# Reading an antibody interface with Immunity protein 10

The target is Immunity protein 10 from Actinomycetes: MTIKFTAQVVGVEELPDEETLLAGVAEHEDGSGLSLTFMCGLYEPDEQDTALGMDSYCLVTPDQGTAYGGVSEATLQDGVLRVVVAEHDLEALKLDETDIEAGLAVDNESVEQLRRGLRRILAYGRLDARPAIIRL

The starting binder is an antibody Fv with heavy and light variable domains: VH: QVQLVQSGAEVKKPGSSVKVSCKASGGSFRLATYNWVRQAPGQGLEWMGGIELVLHIPNYAQKFQGRVTITADKSTSTAYMELSSLRSEDTAVYYCARSSLFPSPRGELEEVWGQGTTVTVSS VL: QSVLTQPPSASGTPGQRVTISCSGSSSNIGLHGVNWYQQLPGTAPKLLIYDNNKRSSGVPDRFSGSKSGTSASLAISGLQSEDEADYYCAAKDRSISEDVFGGGIKLTVL

Computed backbone of the complex, before any changes:
């Protein structure tokens, strides 16, 4: 089955003071419902990051769901963001299904900013964390 | 470690407004959610609202909708809560709490509370 | 009325195990992780347990949390006099789109 929602909020921001690039989509403007937030560092991962498994991008979902890496597919086509996560990350991400589709109810400029942000984030860090399927 | 320092105690008249500040230091300001929780004398904790700073999503408890505004100033790393149309029932200690959106290097979620700001509403 | 229900008080003696309960619904505890807070007199709340059963940094392992259906529990083993405090459960609630707290429970150590 596939988790489907319409995203009313899209955000992409580079935070140099915090050495972080982030991109996210959210269902509702009041913070209820589903959201997907992707982030990565603006630095090379170090030995501590690698030892802790934090040498990749991080995906954050509601109720403090988090996983480093584990995205197998990321597609942004016709205003729909499709993300597939590893089954073994479902509990950590607080998700019931591996397949997620977010219809982006935002302007085209925001969609293009999201596309560029995700290209950078999903390529960050160790090679084996990069999605096998990327159509961004 | 992140620390939160709140503005000082305030004495207010009914019908006025109060704006409480919450300055974050020692960590990421933007990779967090800032919640505001109040506690009237002898009472329990009451969530008022919060703001998630990644997507800038404010959320307010229905009880306070229309009277509370939660904002943030990233240039000063300070979150704000403004409560208007004050009544004597608004006399309370107001806390800010910061919850990290991402786990620490050891996989632990960090949550830090400010020291509290006493607001007294009296005529 | 608190969305999450806790008894108003509990007591125990040093060395005993005490269990503090929290009842919710399918829209809060049934869907979302439960946090537990300790509030010592005159201080800000402190996070003890997050996501049902995970201890916050620096919290002794004699504090443990669990959840079953729409109810959650905080257990304190080896009870100590410094554990005398107010304890709150908290969770997100999907139906009202709010964070919700229990009414708090005063734990007395006799």
């Amino acid at each position: 089955m596939t988790i489907k929602f319409t995203a009313q909020v899209v955000g992409v921001e580079e935070l140099p003071d915090e050495e972080t690039l982030l991109a996210g989509v959210a269902e509702h403007e009041d913070g209820s419902g589903l959201s997907l937030t992707f982030m990565c560092g603006l630095y090379e991962p170090d030995e501590q990051d690698t030892a802790l498994g934090m040498d990749s991008y991080c995906l954050v979902t509601p109720d403090q769901g988090t996983a480093y890496g584990g995205v197998s597919e990321a597609t942004l086509q016709d205003g729909v963001l499709r993300v597939v996560v590893a089954e073994h990350d479902l509990e950590a991400l607080k998700l019931d299904e591996t397949d997620i589709e977010a219809g982006l109810a935002v302007d085209n400029e925001s969609v293009e900013q999201l596309r560029r942000g995700l290209r950078r984030i999903l390529a960050y860090g160790r090679l084996d964390a990069r999605p096998a399927i990327i159509r961004l | 470690q992140v620390q939160l320092v709140q503005s000082g105690a305030e004495v207010k008249k009914p019908g006025s407004s109060v704006k409480v500040s919450c300055k974050a230091s020692g960590g990421s300001f933007r990779l967090a959610t800032y919640n505001w929780v109040r506690q009237a004398p002898g009472q329990g904790l009451e969530w008022m609202g919060g703001i998630e700073l990644v997507l800038h999503i404010p959320n307010y408890a229905q009880k306070f909708q229309g009277r509370v505004t939660i904002t943030a100033d990233k240039s000063t790393s300070t979150a704000y809560m403004e409560l208007s149309s004050l009544r004597s029932e608004d006399t309370a200690v107001y806390y800010c709490a910061r919850s990290s959106l991402f786990p620490s290097p050891r996989g632990e979620l960090e949550e830090v509370w400010g020291q509290g700001t006493t607001v007294t509403v009296s005529s | 009325q608190s969305v999450l229900t806790q008894p108003p008080s509990a007591s125990g003696t040093p060395g005993q195990r005490v269990t503090i309960s929290c009842s919710g619904s399918s829209s809060n505890i049934g869907l979302h992780g439960v946090n537990w807070y300790q509030q010592l007199p005159g201080t800000a709340p402190k996070l003890l347990i997050y996501d049902n059963n995970k201890r916050s940094s620096g919290v002794p392992d004699r504090f443990s949390g669990s959840k079953s259906g729409t109810s959650a529990s905080l257990a304190i083993s080896g009870l100590q006099s410094e554990d005398e405090a107010d304890y709150y459960c908290a969770a997100k609630d999907r139906s009202i789109s709010e964070d919700v707290f229990g009414g708090g429970i005063k734990l007395t150590v006799l």

Numbering runs sequentially along each chain rather than following an antibody scheme. All structures and binding effects here are inferred by computation, not observed in experiments.

The target site combines hydrophobic strand residues, including Leu22, Met39 and Val60, with the acidic Glu13, Glu18, Asp30 and Asp63. Heavy CDR-H1 meets the two glutamates, CDR-H2 reaches from Leu22 to the Asp30 loop, and CDR-H3 covers Met39 and Val60. The light chain faces target Asp63 and Lys94.

Each design is built on and compared with the reference, meaning the best design so far.

## Heavy F29K and I57Q

Do heavy F29K and I57Q favor or disfavor binding? They are predicted to disfavor it strongly.

In the reference, heavy Phe29 in CDR-H1 hydrogen-bonds to target Glu18 through backbone, and heavy Ile57 in CDR-H2 rests against target Asp30. Both hydrophobic side chains become polar, which may disturb loop packing. The design has no reliable bound position, so neither change can be singled out.

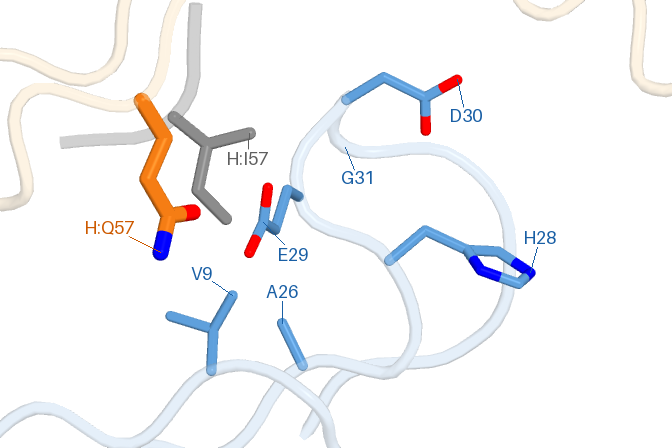
Heavy I57Q is overlaid on the reference pose near target Val9, Glu29 and Asp30, with the old side chain gray, the new one orange and target residues blue. Here and below, any dashes link polar atoms that lie close in one sampled model; the description keeps to bonds found in a majority of the models.

## Light K92H

True or false: with light K92H, the binder is expected to bind less well than the reference. True, predicted binding weakens.

Light Lys92 in CDR-L3 only grazes target Asp63. Histidine is shorter and mostly neutral, so some charge attraction may be lost, though the new complex is too uncertain to show this.

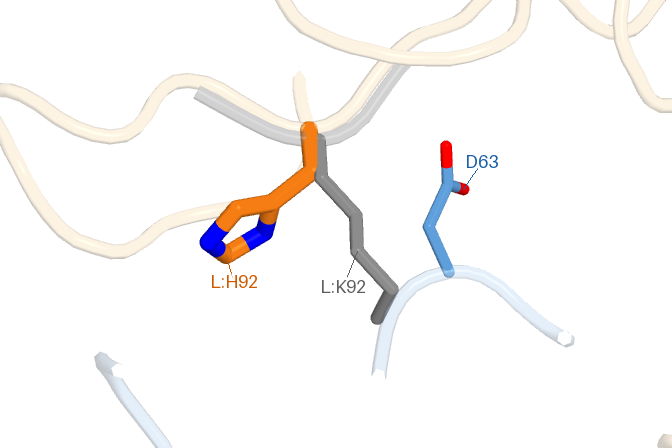
Light K92H is overlaid on the reference pose beside target Asp63.

## Heavy R30D

Would heavy R30D be expected to raise or lower binding? Lower it, most likely by a lot.

Heavy Arg30 in CDR-H1 forms a salt bridge with target Glu13, lies against Leu15 and Glu18, and shares a backbone hydrogen bond with Glu18. No dependable pose emerges with aspartate, which probably turns attraction to these glutamates into repulsion.

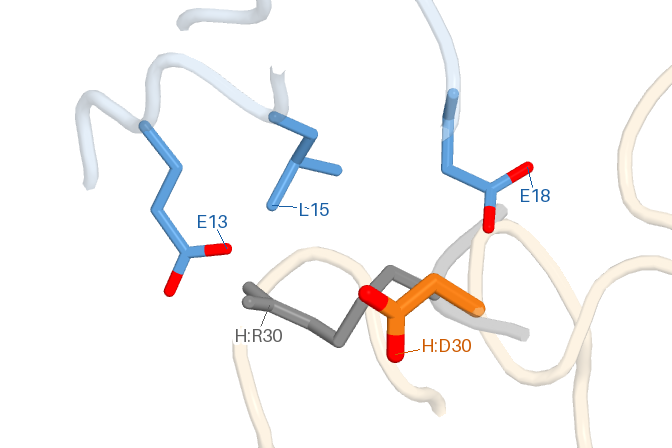
Heavy R30D is shown with target Glu13, Leu15 and Glu18.

## Heavy S28N and F102Y

Do you think heavy S28N and F102Y push predicted affinity up or down? Down.

In CDR-H1, heavy Asn28 touches target Glu18 but lacks serine's hydrogen bond to it, and heavy Arg30 loses its hold on that glutamate too. In CDR-H3, heavy Phe102 contacts target Met39, Cys58 and Val60, whereas tyrosine keeps only Met39. Its hydroxyl may fit this hydrophobic patch poorly, but either change could be responsible.

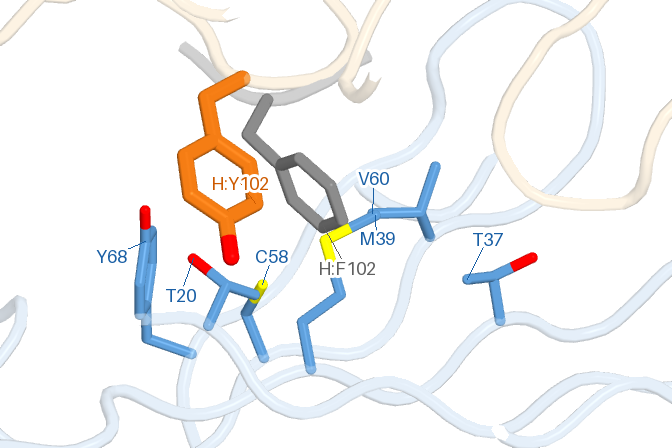
Heavy F102Y is shown with target Met39, Cys58, Val60 and their neighbors.

## Heavy P105L

Does heavy P105L favor or disfavor binding? It disfavors binding in the prediction.

Heavy Pro105 in CDR-H3 only brushes target Gln48, Leu52 and Met54, and the leucine design cannot be placed with confidence. Such faint contacts explain little; proline's ring may instead help shape the loop.

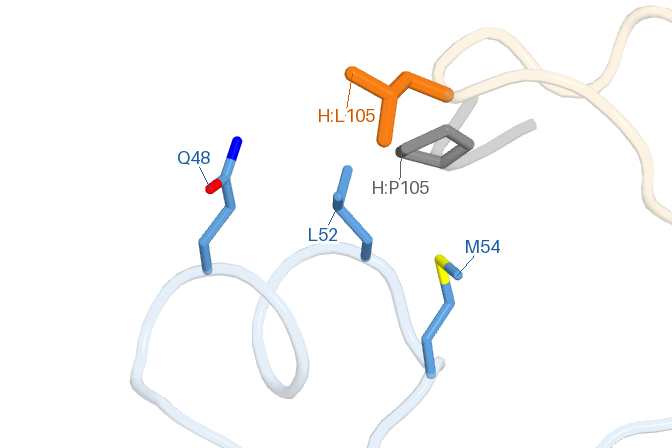
Heavy P105L is shown with target Gln48, Leu52 and Met54.

## Heavy S104V and light G33H

True or false: with heavy S104V and light G33H, predicted binding falls short of the reference. True, and by a wide margin.

Heavy Ser104 in CDR-H3 scarcely reaches target Met54, while light Gly33 in CDR-L1 hydrogen-bonds through its backbone to target Asp63. A histidine ring might crowd that close approach, but with paired changes and no trustworthy pose, the cause stays open.

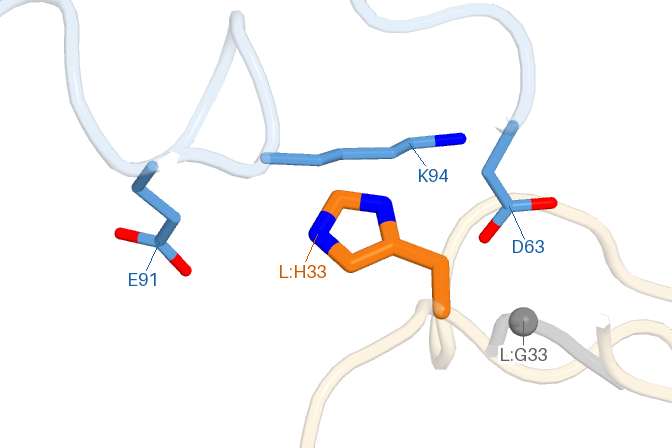
Light G33H is shown with target Asp63, Glu91 and Lys94.

## Heavy V54I and light D51G

Relative to the reference, should heavy V54I and light D51G raise or lower binding? They are expected to lower it sharply.

Heavy Val54 in CDR-H2 sits against target Leu22. Light Asp51 in CDR-L2 forms a salt bridge with target Lys94, although it also lies near the like-charged Asp63. Glycine removes both attraction and repulsion, while isoleucine adds bulk. The lost bridge or crowding could matter, but the new arrangement is unresolved.

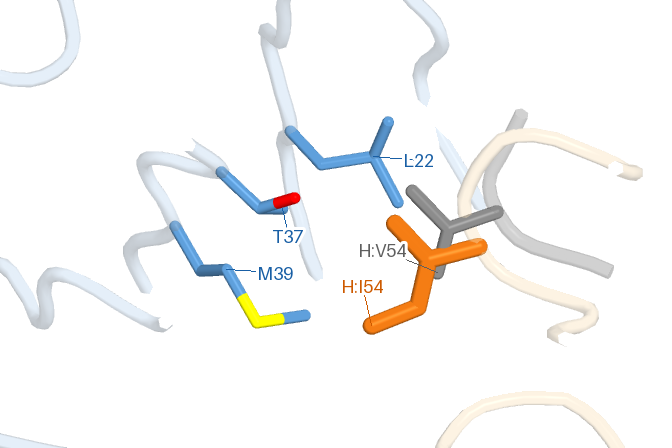
Heavy V54I is shown with target Leu22, Thr37 and Met39.

## Heavy I57L

Which way does heavy I57L push affinity? Up, and the predicted gain is large.

Heavy Ile57 leans on target Asp30, whereas leucine reaches Val9, Glu29 and Gly31. The two side chains are the same size, but leucine branches farther from the backbone, which seems to suit this meeting of strand and loop. Elsewhere, heavy Ser100 gains a backbone hydrogen bond with target Gln64, and some packing contacts are exchanged. This design becomes the reference.

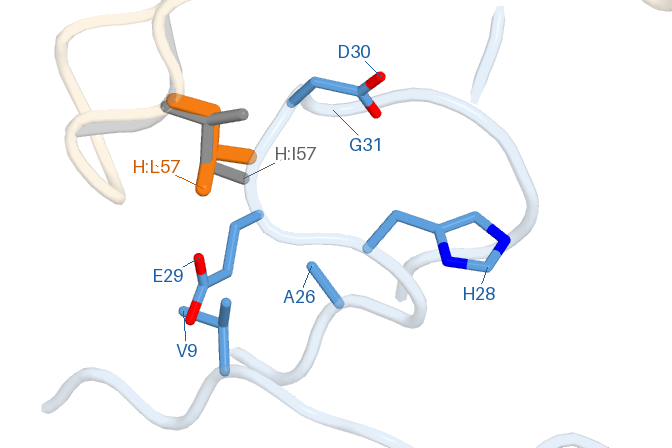
Heavy I57L is shown with target Val9, Ala26 and His28 through Gly31.

## Heavy N59D and light D51E

Is binding favored or disfavored by heavy N59D and light D51E? It is computed to be strongly disfavored.

Heavy Asn59 in CDR-H2 touches target Asp30, so aspartate would put like charges together. Light Glu51 keeps its charge, but its extra length may misalign the salt bridge to target Lys94. Both explanations are tentative, since no convincing complex emerges.

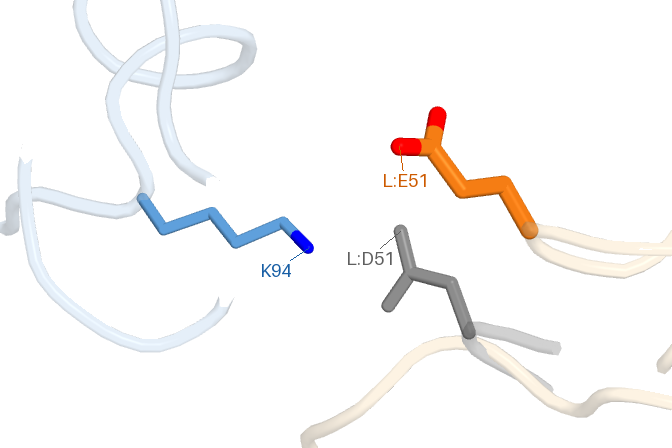
Light D51E is shown with target Lys94.

## Heavy S104D and light S97N

True or false: with heavy S104D and light S97N, the binder no longer matches the reference in predicted binding strength. It does not fall behind; it is now expected to bind better.

Light Ser97 in CDR-L3 only skims target Asp30 and Ser32, while the longer asparagine hydrogen-bonds to Asp30. Heavy position 104 goes from no steady contact to a faint one with target Met54. The new hydrogen bond is a plausible contributor, but the changes are not tested apart and other contacts shift. Both carry forward into the reference.

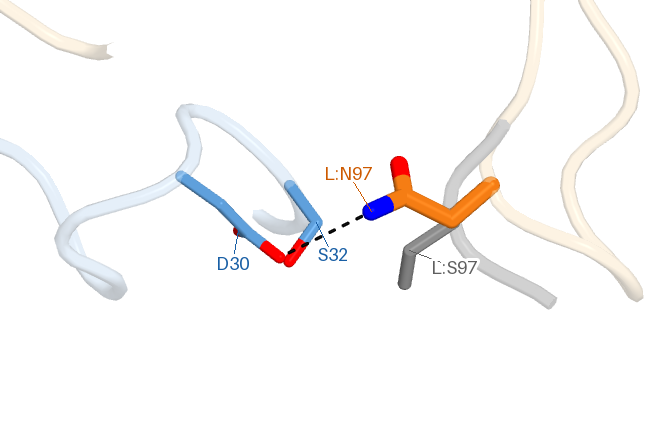
Light S97N is shown with target Asp30 and Ser32.

## Heavy L101V and light K92R

Would you expect heavy L101V and light K92R to raise or lower binding? Neither; predicted binding stays about the same.

In CDR-H3, heavy Val101 grazes target Val60 just as leucine does. Light Arg92 gives up lysine's faint contact with target Asp63 but stays positive, perhaps explaining why it is tolerated where histidine is not. The reference stands.

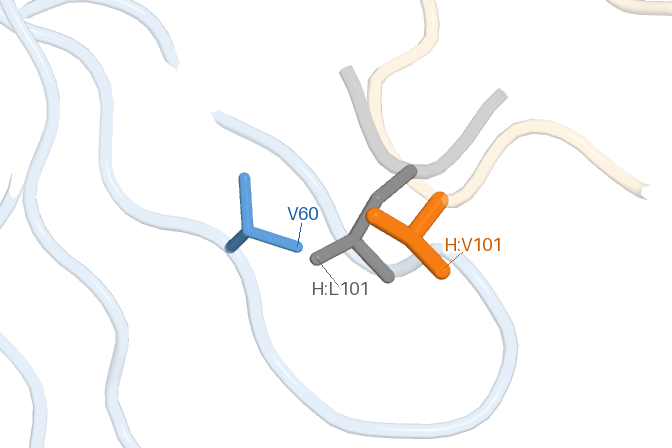
Heavy L101V is shown with target Val60.

## Heavy S28R and L31F

In your view, do heavy S28R and L31F move affinity up or down? Far down, according to the prediction.

In CDR-H1, heavy Arg28 trades serine's hydrogen bond to target Glu18 for one to Thr20. Heavy Phe31 keeps leucine's contacts with target Thr20 and Leu22 and adds Leu15, Glu18 and Met39. Yet heavy Asn59 leaves target Asp30, and light Gly33 loses its bond to target Asp63. The added bulk may shift the whole binder, though gains elsewhere make the contacts an incomplete explanation.

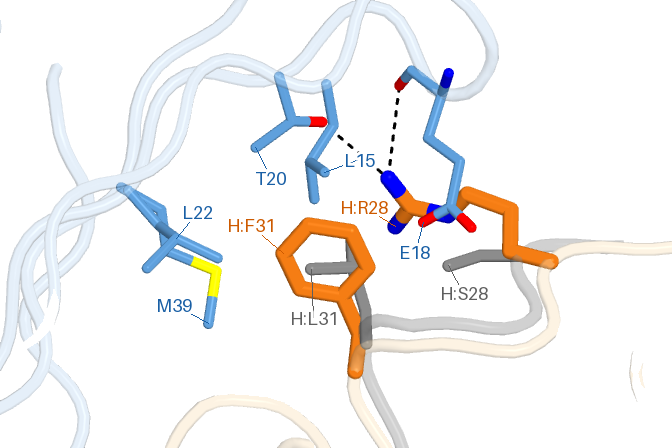
Heavy S28R and L31F are shown with target Leu15, Glu18, Thr20, Leu22 and Met39.

## Heavy P58I and P103K

Do heavy P58I and P103K work for or against binding? They are predicted to favor it.

Heavy Pro58 in CDR-H2 hardly meets target Glu29 and Asp30, whereas isoleucine forms a backbone-to-backbone hydrogen bond with Glu29. In CDR-H3, heavy Pro103 rests on target Thr66, while lysine makes backbone hydrogen bonds with Thr66 and Tyr68, despite approaching the positive target Lys94. Replacing proline frees a backbone NH and loosens the chain, which may help at either site. Both changes join the reference.

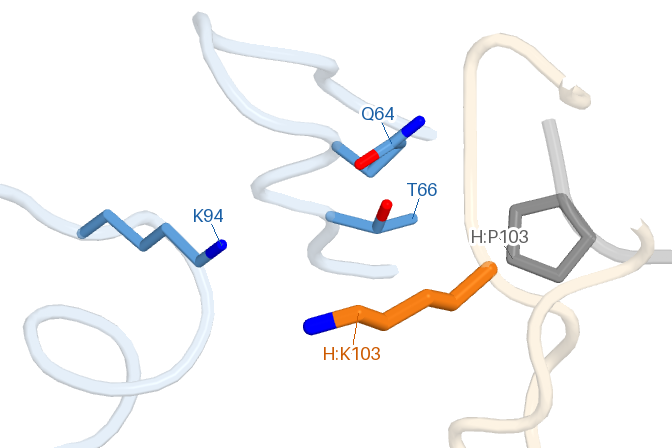
Heavy P103K is shown with target Gln64, Thr66 and Lys94.

## Heavy L57Y and K103D

True or false: heavy L57Y and K103D leave predicted binding weaker than that of the reference. True, much weaker.

Heavy Tyr57 keeps target Ala26 and Gly31 and picks up Asp30, but loses leucine's contacts with Val9 and Glu29. The backbone bond between heavy Ile58 and target Glu29 also disappears, suggesting that the ring displaces the loop. Heavy Asp103 retains the bond with target Thr66 but not Tyr68, so both changes may contribute.

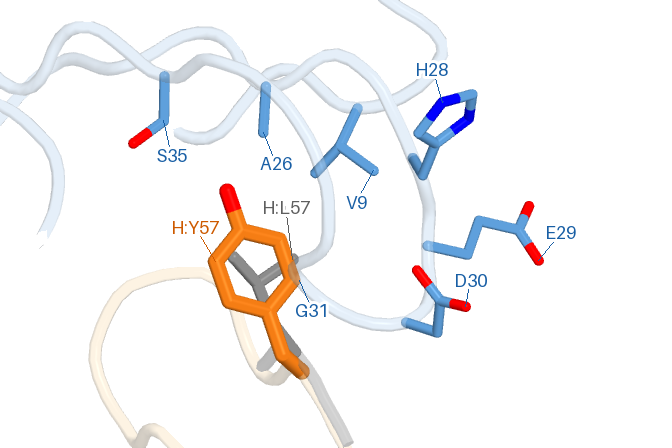
Heavy L57Y is shown with target Val9, Ala26 and His28 through Gly31.

## Heavy N59K and F102N

Are heavy N59K and F102N expected to raise or lower binding? Neither; together they leave predicted binding roughly unchanged.

Heavy Lys59 touches target Asp30 as asparagine does. Heavy Asn102 preserves phenylalanine's contacts with target Met39, Val60 and Thr66 and adds a hydrogen bond to Tyr68. An aromatic ring may therefore be dispensable, although the changes could offset each other. Neither is kept.

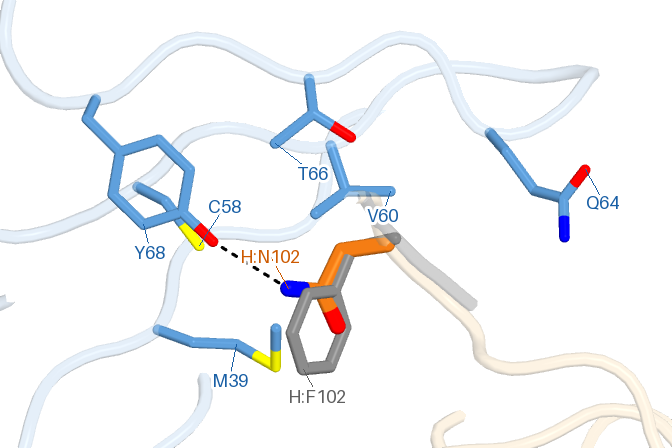
Heavy F102N is shown with target Met39, Val60, Thr66 and Tyr68.

## Heavy L109S

Would you say heavy L109S pushes predicted affinity up or down? Neither direction, it seems.

Heavy Leu109 in CDR-H3 lies against target Gln64, and with serine a backbone hydrogen bond replaces that contact. Heavy Lys103 loses its bond with target Tyr68 but also moves clear of target Lys94. These trades may balance, and the reference stays.

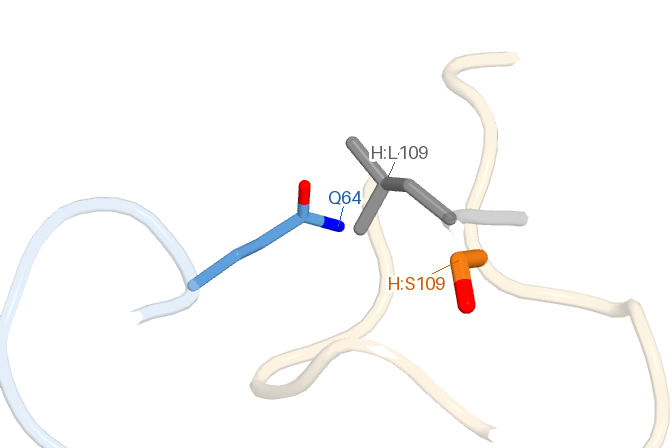
Heavy L109S is shown with target Gln64.

## The resulting design and what the target wants

The best design carries heavy I57L, P58I, P103K and S104D with light S97N. It has a confidently modelled interface and is predicted to bind far better than the start.

Its sequence is: VH: QVQLVQSGAEVKKPGSSVKVSCKASGGSFRLATYNWVRQAPGQGLEWMGGIELVLHLINYAQKFQGRVTITADKSTSTAYMELSSLRSEDTAVYYCARSSLFKDPRGELEEVWGQGTTVTVSS VL: QSVLTQPPSASGTPGQRVTISCSGSSSNIGLHGVNWYQQLPGTAPKLLIYDNNKRSSGVPDRFSGSKSGTSASLAISGLQSEDEADYYCAAKDRSINEDVFGGGIKLTVL

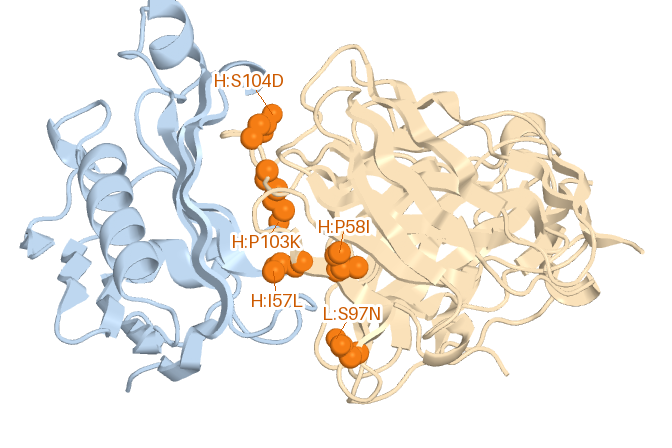
The final complex shows the target in pale blue and the binder in pale orange, with side chains that differ from the start as orange spheres.

The clearest predicted preferences are for arginine at heavy 30, facing target Glu13 and Glu18, and leucine at heavy 57, between target Val9 and the Glu29 loop. Single changes also support proline at heavy 105 and lysine at light 92, which ends up in a salt bridge with target Asp63.

Paired changes give softer guidance. The predictions favor serine at heavy 28 and asparagine at light 97 as hydrogen-bond partners for target acids, aspartate at light 51 opposite target Lys94, and isoleucine and lysine over proline at heavy 58 and 103, where backbone bonds form. Heavy 102 seems to need a side chain that reaches both target Met39 and Val60, while heavy 101 and 109 tolerate smaller residues.

The predictions disfavor acids facing the target's acids, at heavy 30 and possibly heavy 59. They also disfavor designs with added bulk at heavy 28, 31 or 57 or light 33, even when a larger side chain touches more of the target.